# Fitting an antibody to a ribosomal subunit interface protein

How can a binder cover nonpolar side chains when charged ones, which are costly to strip of water, lie among them? This site on the ribosomal subunit interface protein of Candidatus Falkowbacteria poses that problem across its helices and neighboring loops. All structures and outcomes here are computed predictions, with no binding measurements behind them.

Target sequence: MNIQIKSENLTLTPEIKAYAKEKVNALEKYLSDTQVIDCKVKLALVTNHHQKGDICECKLVLSLPKETLVVMKAEKDIFKAIDKVKDHMARSIEKYKEMR

Starting antibody Fv: VH: EVQLVESGGGLVQPGGSLRLSCAASGYTFTSDIMNWVRQAPGKGLEWVGWIDAGNGIPTYAADFKRRFTFSLDTSKSTAYLQMNSLRAEDTAVYYCAKAPDIDDDGDSGQEVWGQGTLVTVSS VL: DIQLTQSPSSLSASVGDRVTITCSASQDIYKAFNWYQQKPGKAPKVLIYFAYSLISGVPSRFSGSGSGTDFTLTISSLQPEDFATYYCQQNLINSSTFGQGTKVEIK

Computed backbone of the complex, before any changes:
Amino acid sequence: MNIQIKSENLTLTPEIKAYAKEKVNALEKYLSDTQVIDCKVKLALVTNHHQKGDICECKLVLSLPKETLVVMKAEKDIFKAIDKVKDHMARSIEKYKEMR
Amino acid sequence: EVQLVESGGGLVQPGGSLRLSCAASGYTFTSDIMNWVRQAPGKGLEWVGWIDAGNGIPTYAADFKRRFTFSLDTSKSTAYLQMNSLRAEDTAVYYCAKAPDIDDDGDSGQEVWGQGTLVTVSS
Amino acid sequence: DIQLTQSPSSLSASVGDRVTITCSASQDIYKAFNWYQQKPGKAPKVLIYFAYSLISGVPSRFSGSGSGTDFTLTISSLQPEDFATYYCQQNLINSSTFGQGTKVEIK
């Protein structure tokens, strides 16, 4: 799967990039007969409001035939944000396949 | 062939300044992160920080943020480490290291270290 | 501020021995974790990337395991060329830390 990864206020280290690719590629088992038109990941560190500390966001946009699936999760930890996005996107893909 | 060559080390007095260079060749300089790591004689590795060569944004380890500055000259494929207010405990071999590019399976996608340059801070 | 603690600080072993080095993080770092080898007078080199991924050209006797806070480097059958100091490294978010090192001496 071709995955485009961008970051904002967060250095996209090889470790973060590799983890994001690993988790997003794990979605391929749900997409075995489905064309993926586009796959975009945005990883961001959101600046503190009210001094509560920084929040990590992961947004996955998966463009499929006739539908675009979007999942965004915010966590204290970018790796956990990626995990939650993958799990929720897996459910979204299953629902997409059920509605055909 | 990917190569990193550090230079600019030498003897400097406490309170002095020194600029180290890391000349890169054999890969696309602006596609990778450049690390700076130091090692005091007989001691372990210490991360100084990194700079994203694609956007020029540096990240420093807390102990160095006030005295050390990273910069780039992309036309020369060179990263710089400016060290100010040097102390005896800054005596170390300073390495630059290119981060791996996981999108490149060739030799240019691998992590590479320079040979290091020695900085000695002594009266 | 993430601390990495390696154990042991040094060890001596014979050729053919199984060697295990551990590294503990002060907080969950998932798999943002690497192992390095450094031989005397040389720059370090990465052996294992992302907790368990062996770098191309590194002998298969090296393996990594762990996630979260506890990580292990194993050398299944120690060879004379494995005399070196080993460092763990974390790269969680906008920071990096090395462990203090483990010196492996061949008897």

H: and L: mark the antibody's heavy and light chains, each numbered sequentially; unprefixed residues belong to the target. Each trial modifies the reference, the best design so far, and its substitutions are carried forward only where stated.

## The helical face

H:D103, in CDR-H3, forms a salt bridge with K21. How would D to F at position H:103 change engagement with the target?

It weakens predicted engagement. No reliable pose emerges, but phenylalanine cannot form the salt bridge, a plausible cost.

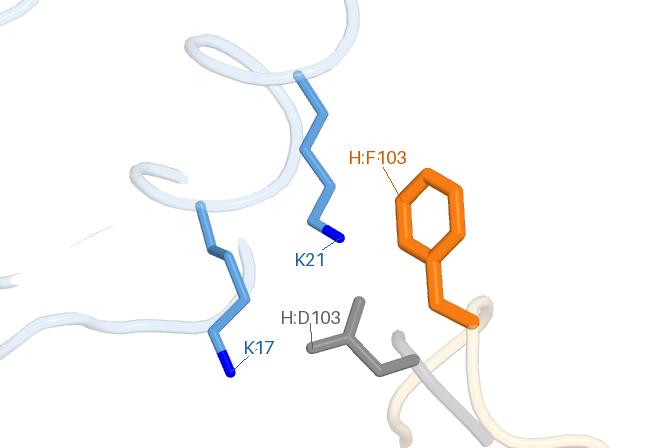
D to F at position H:103, overlaid on the reference pose near K17 and K21, with the old side chain gray, the new orange and target residues blue. Throughout, dashed lines are the polar contacts of just the one model drawn; the description keeps to bonds found in a majority of the models.

L:A32 in CDR-L1 touches F79, while framework residue L:Y49 rests on E15 and hydrogen-bonds to its backbone. Does A to S at position L:32 with Y to G at position L:49 outperform the reference?

No; it is predicted to underperform badly. The pose is uncertain, though losing an aromatic ring and adding polarity beside F79 could both hurt packing.

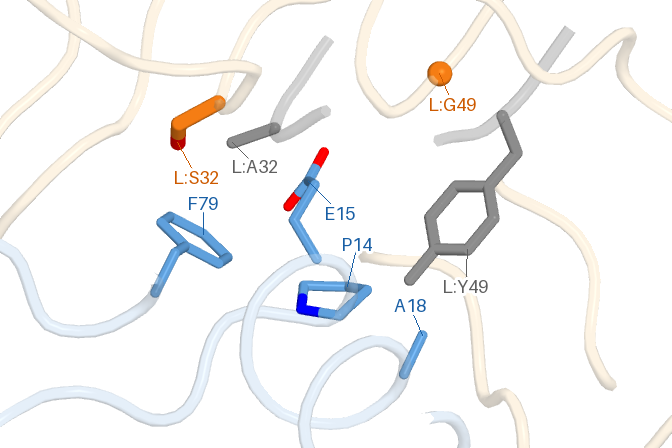
A to S at position L:32 and Y to G at position L:49, near P14, E15, A18 and F79.

Up, down or flat: how does binding respond to D to E at position H:103 with Y to I at position L:49, altering partners of K21 and E15?

Down, in the prediction, with no dependable pose. The charge survives, so the acid's extra length or the missing ring may be responsible.

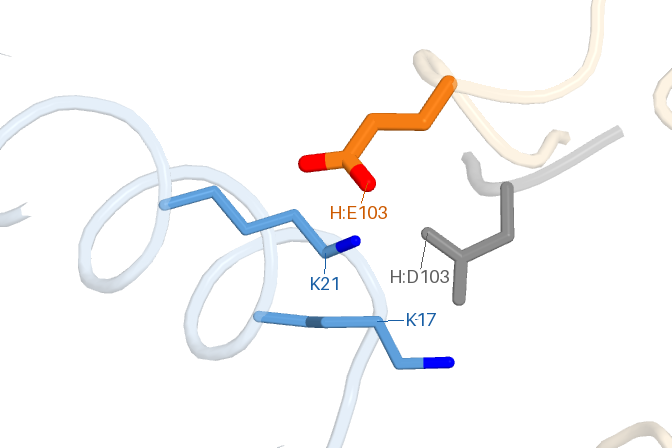
D to E at position H:103, overlaid on the reference pose near K17 and K21.

L:L92, in CDR-L3, lies against F79. With L to G at position L:92, is binding tightened or loosened?

Greatly tightened, the prediction suggests, and this becomes the reference. Glycine only grazes I16, but L:K31 gains a salt bridge with E22, L:A32 meets E15, and L:F50 trades Y19 for P14. Less bulk or a freer backbone may let this design settle differently.

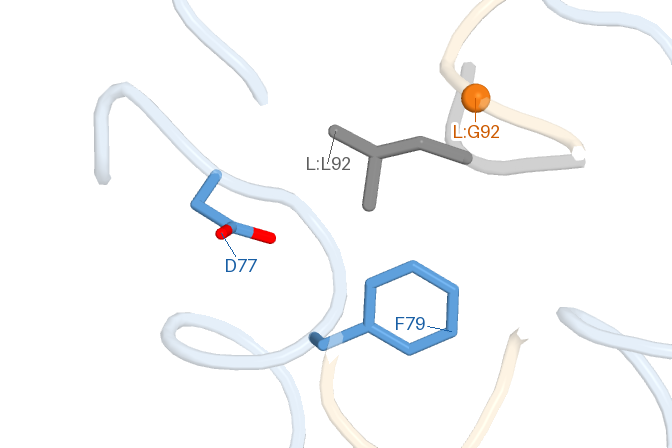
L to G at position L:92, near D77 and F79.

H:G54 in CDR-H2 has no lasting contact, while L:Y49 touches and hydrogen-bonds to E15. How would G to R at position H:54 with Y to F at position L:49 change engagement?

The pair strengthens predicted engagement, and both are kept. H:R54 hydrogen-bonds to the L12 backbone, despite the like charge of K17 nearby. L:F49 covers P14, E15 and A18, while L:F50 leaves P14 and E15 for Y19. A ring without a hydroxyl may suit this largely nonpolar patch, though either substitution could supply the gain.

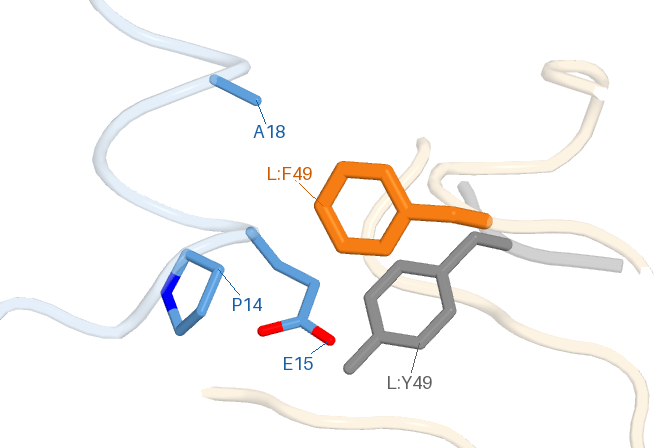
Y to F at position L:49, near P14, E15 and A18.

In CDR-L1, L:Y30 contacts Y19, D77, F79 and K80, and L:K31 forms a salt bridge with E22. Does Y to R at position L:30 with K to H at position L:31 beat the reference?

No; predicted binding is far poorer. L:R30 retains Y19 and F79, hydrogen-bonding to the former, and pairs with D83, but L:H31 merely brushes Y19 and E22. Mostly neutral histidine gives up the salt bridge, which a new hydrogen bond from L:Y52 to E22 may not replace.

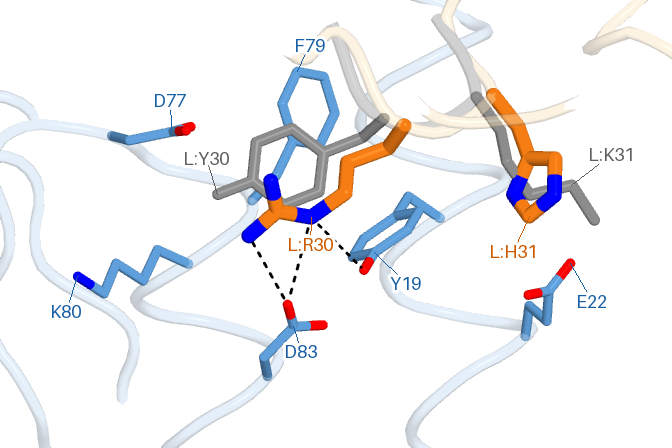
Y to R at position L:30 and K to H at position L:31, near Y19, E22, F79 and D83.

## The T11 loop and its surroundings

H:I33 in CDR-H1 touches T11 and T13; L:F49 covers P14, E15 and A18. Does binding go up, go down or stay flat with I to H at position H:33 and F to W at position L:49?

Sharply down, as modelled. With no trustworthy pose, histidine's polarity and tryptophan's bulk remain only possible causes.

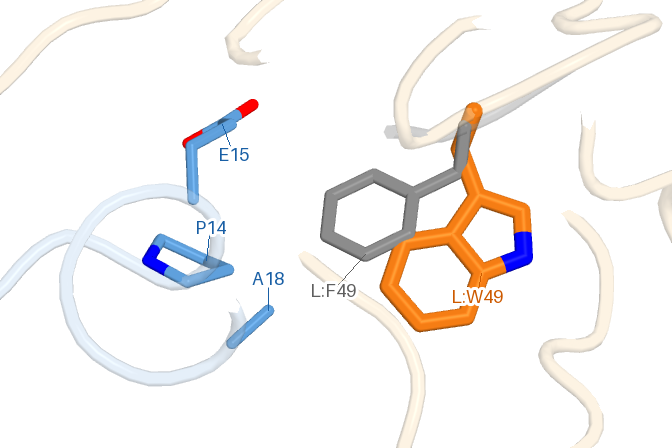
F to W at position L:49, overlaid on the reference pose near P14, E15 and A18.

L:N94 in CDR-L3 hydrogen-bonds to the T11 backbone. Does N to D at position L:94 tighten or loosen binding?

Seemingly neither, in the prediction. Aspartate finds no stable partner, and H:W50 also loses its hydrogen bond to T11. New links from H:D101 to K17 and L:Y30 to D77 may compensate.

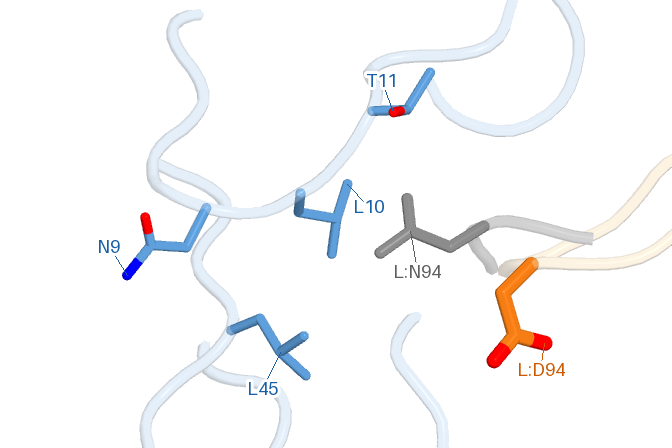
N to D at position L:94, near N9, L10, T11 and L45.

H:I102 in CDR-H3 rests on K17 and A18, and L:N94 holds the T11 backbone. How would I to T at position H:102 with N to M at position L:94 change engagement?

Predicted engagement weakens. H:T102 only skims P14 and K17, while L:M94 exchanges the backbone bond for contact with L45. Smaller, polar threonine may cover the helix too poorly, although its effect is not isolated.

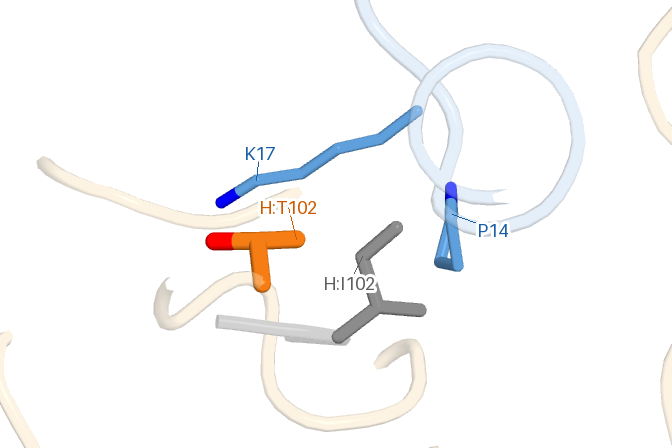
I to T at position H:102 near P14 and K17, with the old binder overlaid on the new pose.

H:P100 in CDR-H3 touches P14, and L:I93 in CDR-L3 touches C56, D77 and I78. Does P to K at position H:100 with I to Q at position L:93 outperform the reference?

Yes, it is predicted to, and both substitutions join the reference. H:K100 still meets P14, while L:Q93 lies against L10 and I78 and hydrogen-bonds to the I78 backbone. Glutamine may help by combining packing with a polar anchor, but lysine could contribute too.

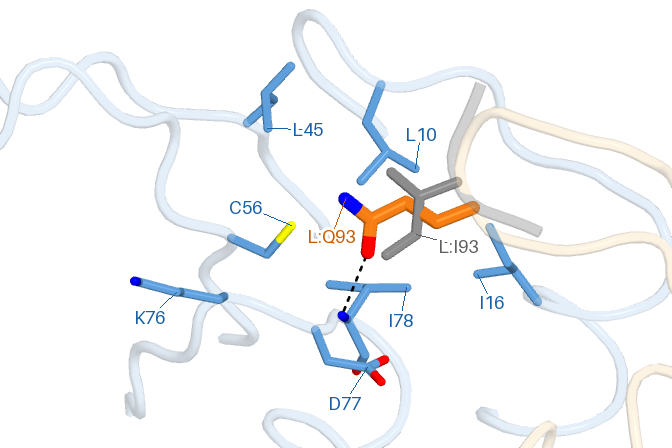
I to Q at position L:93, near L10, C56, D77 and I78.

## Around P14, E15 and F79

L:Y30 contacts Y19, D77 and F79; L:N91 in CDR-L3 hydrogen-bonds to E15. Up, down or flat: where do Y to R at position L:30 and N to R at position L:91 take binding?

Flat, as computed. L:R30 forms salt bridges with D77 and D83, and L:R91 with E15. The cost of removing water from these charges may cancel their attraction.

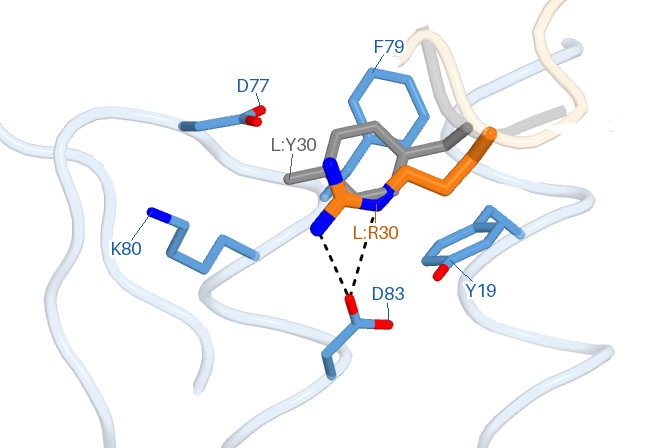
Y to R at position L:30, near Y19, D77, F79 and D83.

H:K100 meets P14, and L:G92 grazes T13, I16 and F79. With K to P at position H:100 and G to A at position L:92, is binding tightened or loosened?

Loosened, by the look of the model. Proline keeps P14 and alanine brushes F79, but L:Q93 shifts from I78 to D77. Losing that backbone anchor may matter, whichever substitution causes it.

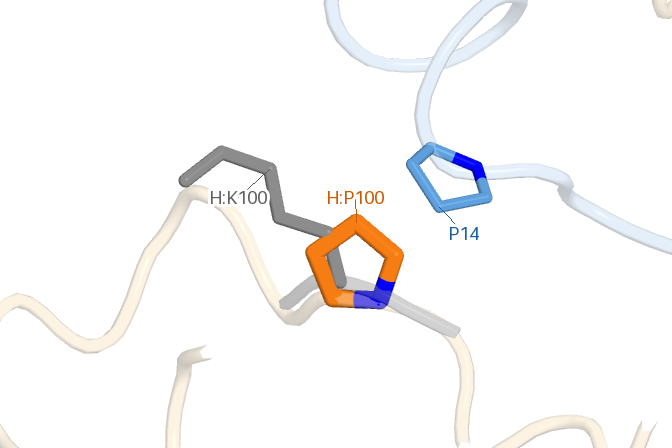
K to P at position H:100, beside P14.

H:I102 now covers P14, K17 and A18. How would I to L at position H:102 change engagement?

It leaves predicted engagement about unchanged. Leucine retains K17 and A18, suggesting that similar nonpolar bulk suffices.

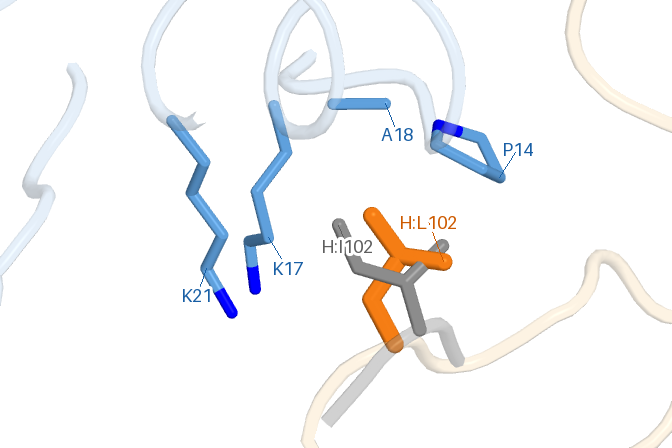
I to L at position H:102, near P14, K17, A18 and K21.

H:K100 and L:F49 share P14, and the ring also covers E15 and A18. Does K to I at position H:100 with F to Y at position L:49 improve on the reference?

No; predicted binding falls far short, and the pose is unresolved. The restored hydroxyl or isoleucine's branching might disturb the fit around P14.

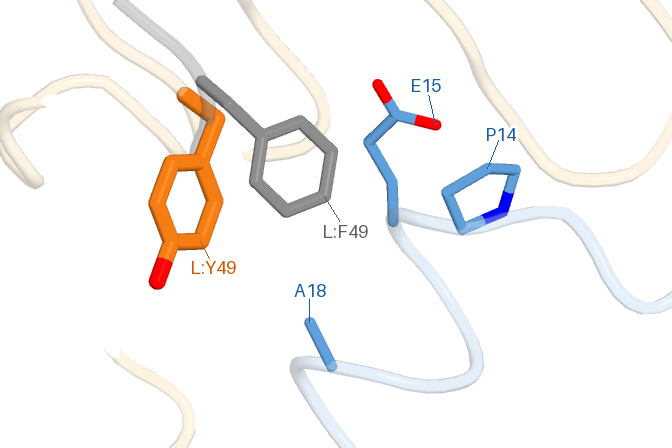
F to Y at position L:49, near P14, E15 and A18.

H:I33 touches T11 and T13, while L:F50 in CDR-L2 spans A18, Y19 and E22. Is binding up, down or flat after I to H at position H:33 with F to L at position L:50?

Far down, in the prediction. Histidine keeps both threonines, but leucine moves to E15 and L:K31 loses its packing against E22. The missing ring is a plausible cause, yet H:H33 now features in two large losses.

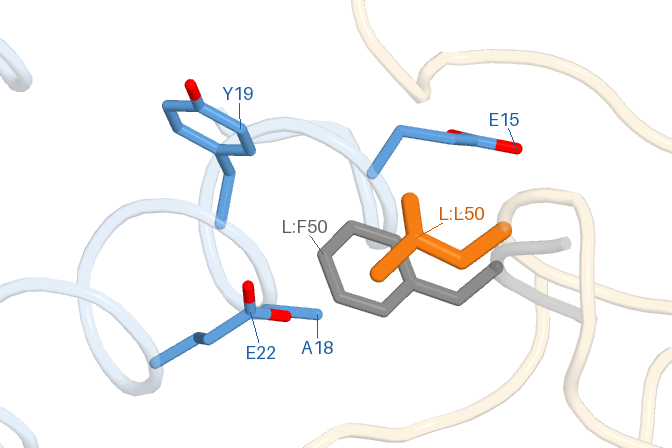
F to L at position L:50, near E15, A18, Y19 and E22.

L:G92 makes only glancing contact with T13, I16 and F79. Does G to L at position L:92 tighten or loosen binding?

Apparently neither, as modelled. Leucine regains F79, and L:Y30 hydrogen-bonds to D77. Glycine's large earlier advantage therefore seems to depend on the rest of the design, which has since changed.

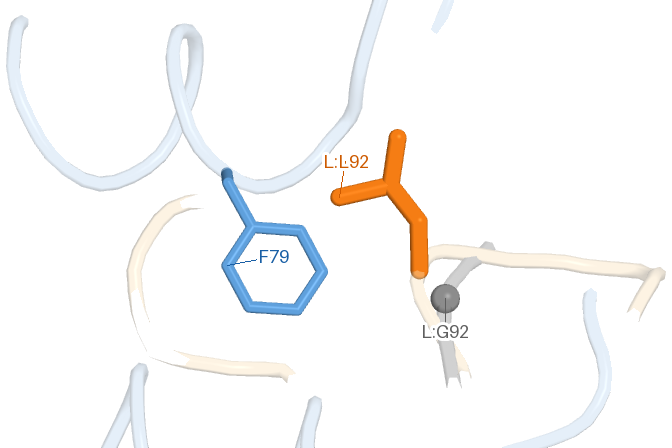
G to L at position L:92, beside F79.

## CDR-H3 and the light-chain framework

H:Q110 in CDR-H3 has no persistent target contact. How would Q to K at position H:110 change engagement?

Predicted engagement stays about level. Lysine finds no partner either, which probably explains the tolerance.

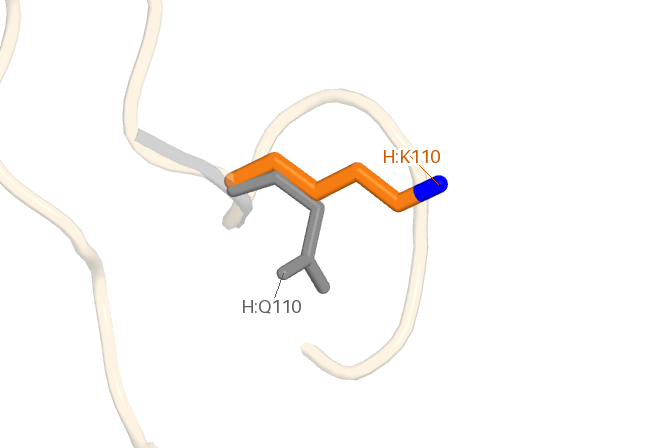
Q to K at position H:110, with no target residue close enough to draw.

H:K100 rests on P14, and L:F49 on P14, E15 and A18. Does K to R at position H:100 with F to Y at position L:49 outperform the reference?

No; it is predicted to bind far worse. Arginine preserves the charge and the P14 contact, whereas tyrosine loses its hold on the target. This points toward the hydroxyl, although no trial changes L:49 alone.

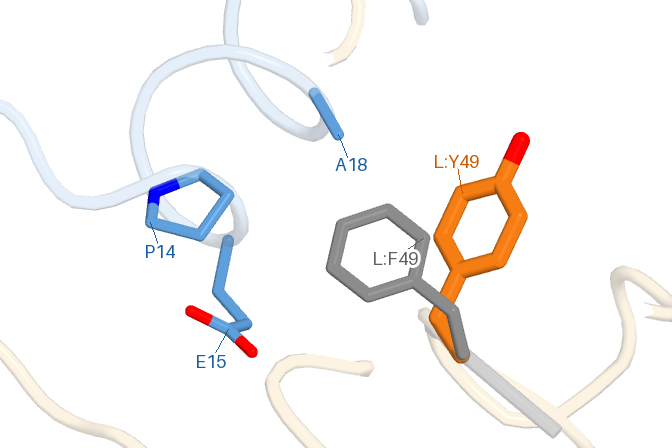
F to Y at position L:49, near P14, E15 and A18.

## What the site asks of a binder

The best design, predicted to bind far better than the start, carries H:R54, H:K100, L:F49, L:G92 and L:Q93.

Its sequence: VH: EVQLVESGGGLVQPGGSLRLSCAASGYTFTSDIMNWVRQAPGKGLEWVGWIDARNGIPTYAADFKRRFTFSLDTSKSTAYLQMNSLRAEDTAVYYCAKAKDIDDDGDSGQEVWGQGTLVTVSS VL: DIQLTQSPSSLSASVGDRVTITCSASQDIYKAFNWYQQKPGKAPKVLIFFAYSLISGVPSRFSGSGSGTDFTLTISSLQPEDFATYYCQQNGQNSSTFGQGTKVEIK

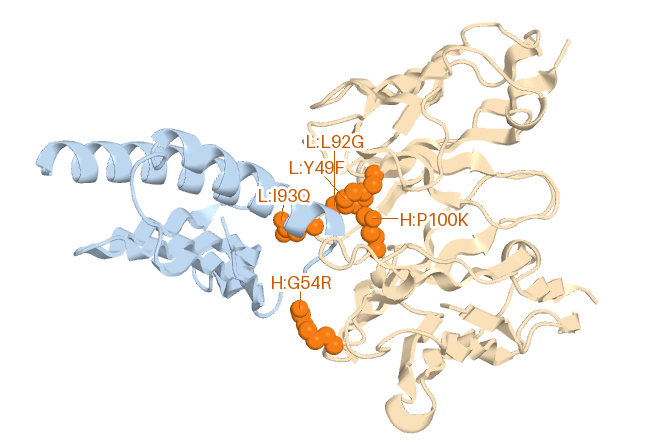
The final complex, with the target pale blue, the binder pale orange and side chains that differ from the start as orange spheres.

The predictions favor nonpolar cover along the helix from P14 to E22: phenylalanine at L:49 and L:50, and isoleucine or leucine at H:102. On either side, H:I33 and H:W50 cover T11 and T13, while L:Y30 and L:A32 meet F79.

They also favor well-placed polar partners: acidic H:D103 for K17 and K21, basic L:K31 for E22, and the amides of L:N34 and L:N91 for E15. L:Q93 anchors the I78 backbone, H:K100 lies against P14, and H:R54 hydrogen-bonds to S7 in the final model. Glycine at L:92 helps early, but leucine later serves about as well.

The predictions discourage trading the H:103 acid for a ring, and extra salt bridges bring no automatic gain. Variants that shrink, enlarge or hydroxylate the L:49 side chain, remove the L:50 ring, or put histidine at H:33 or L:31 also fare poorly. Those substitutions all come paired with others, so each individual warning remains an inference.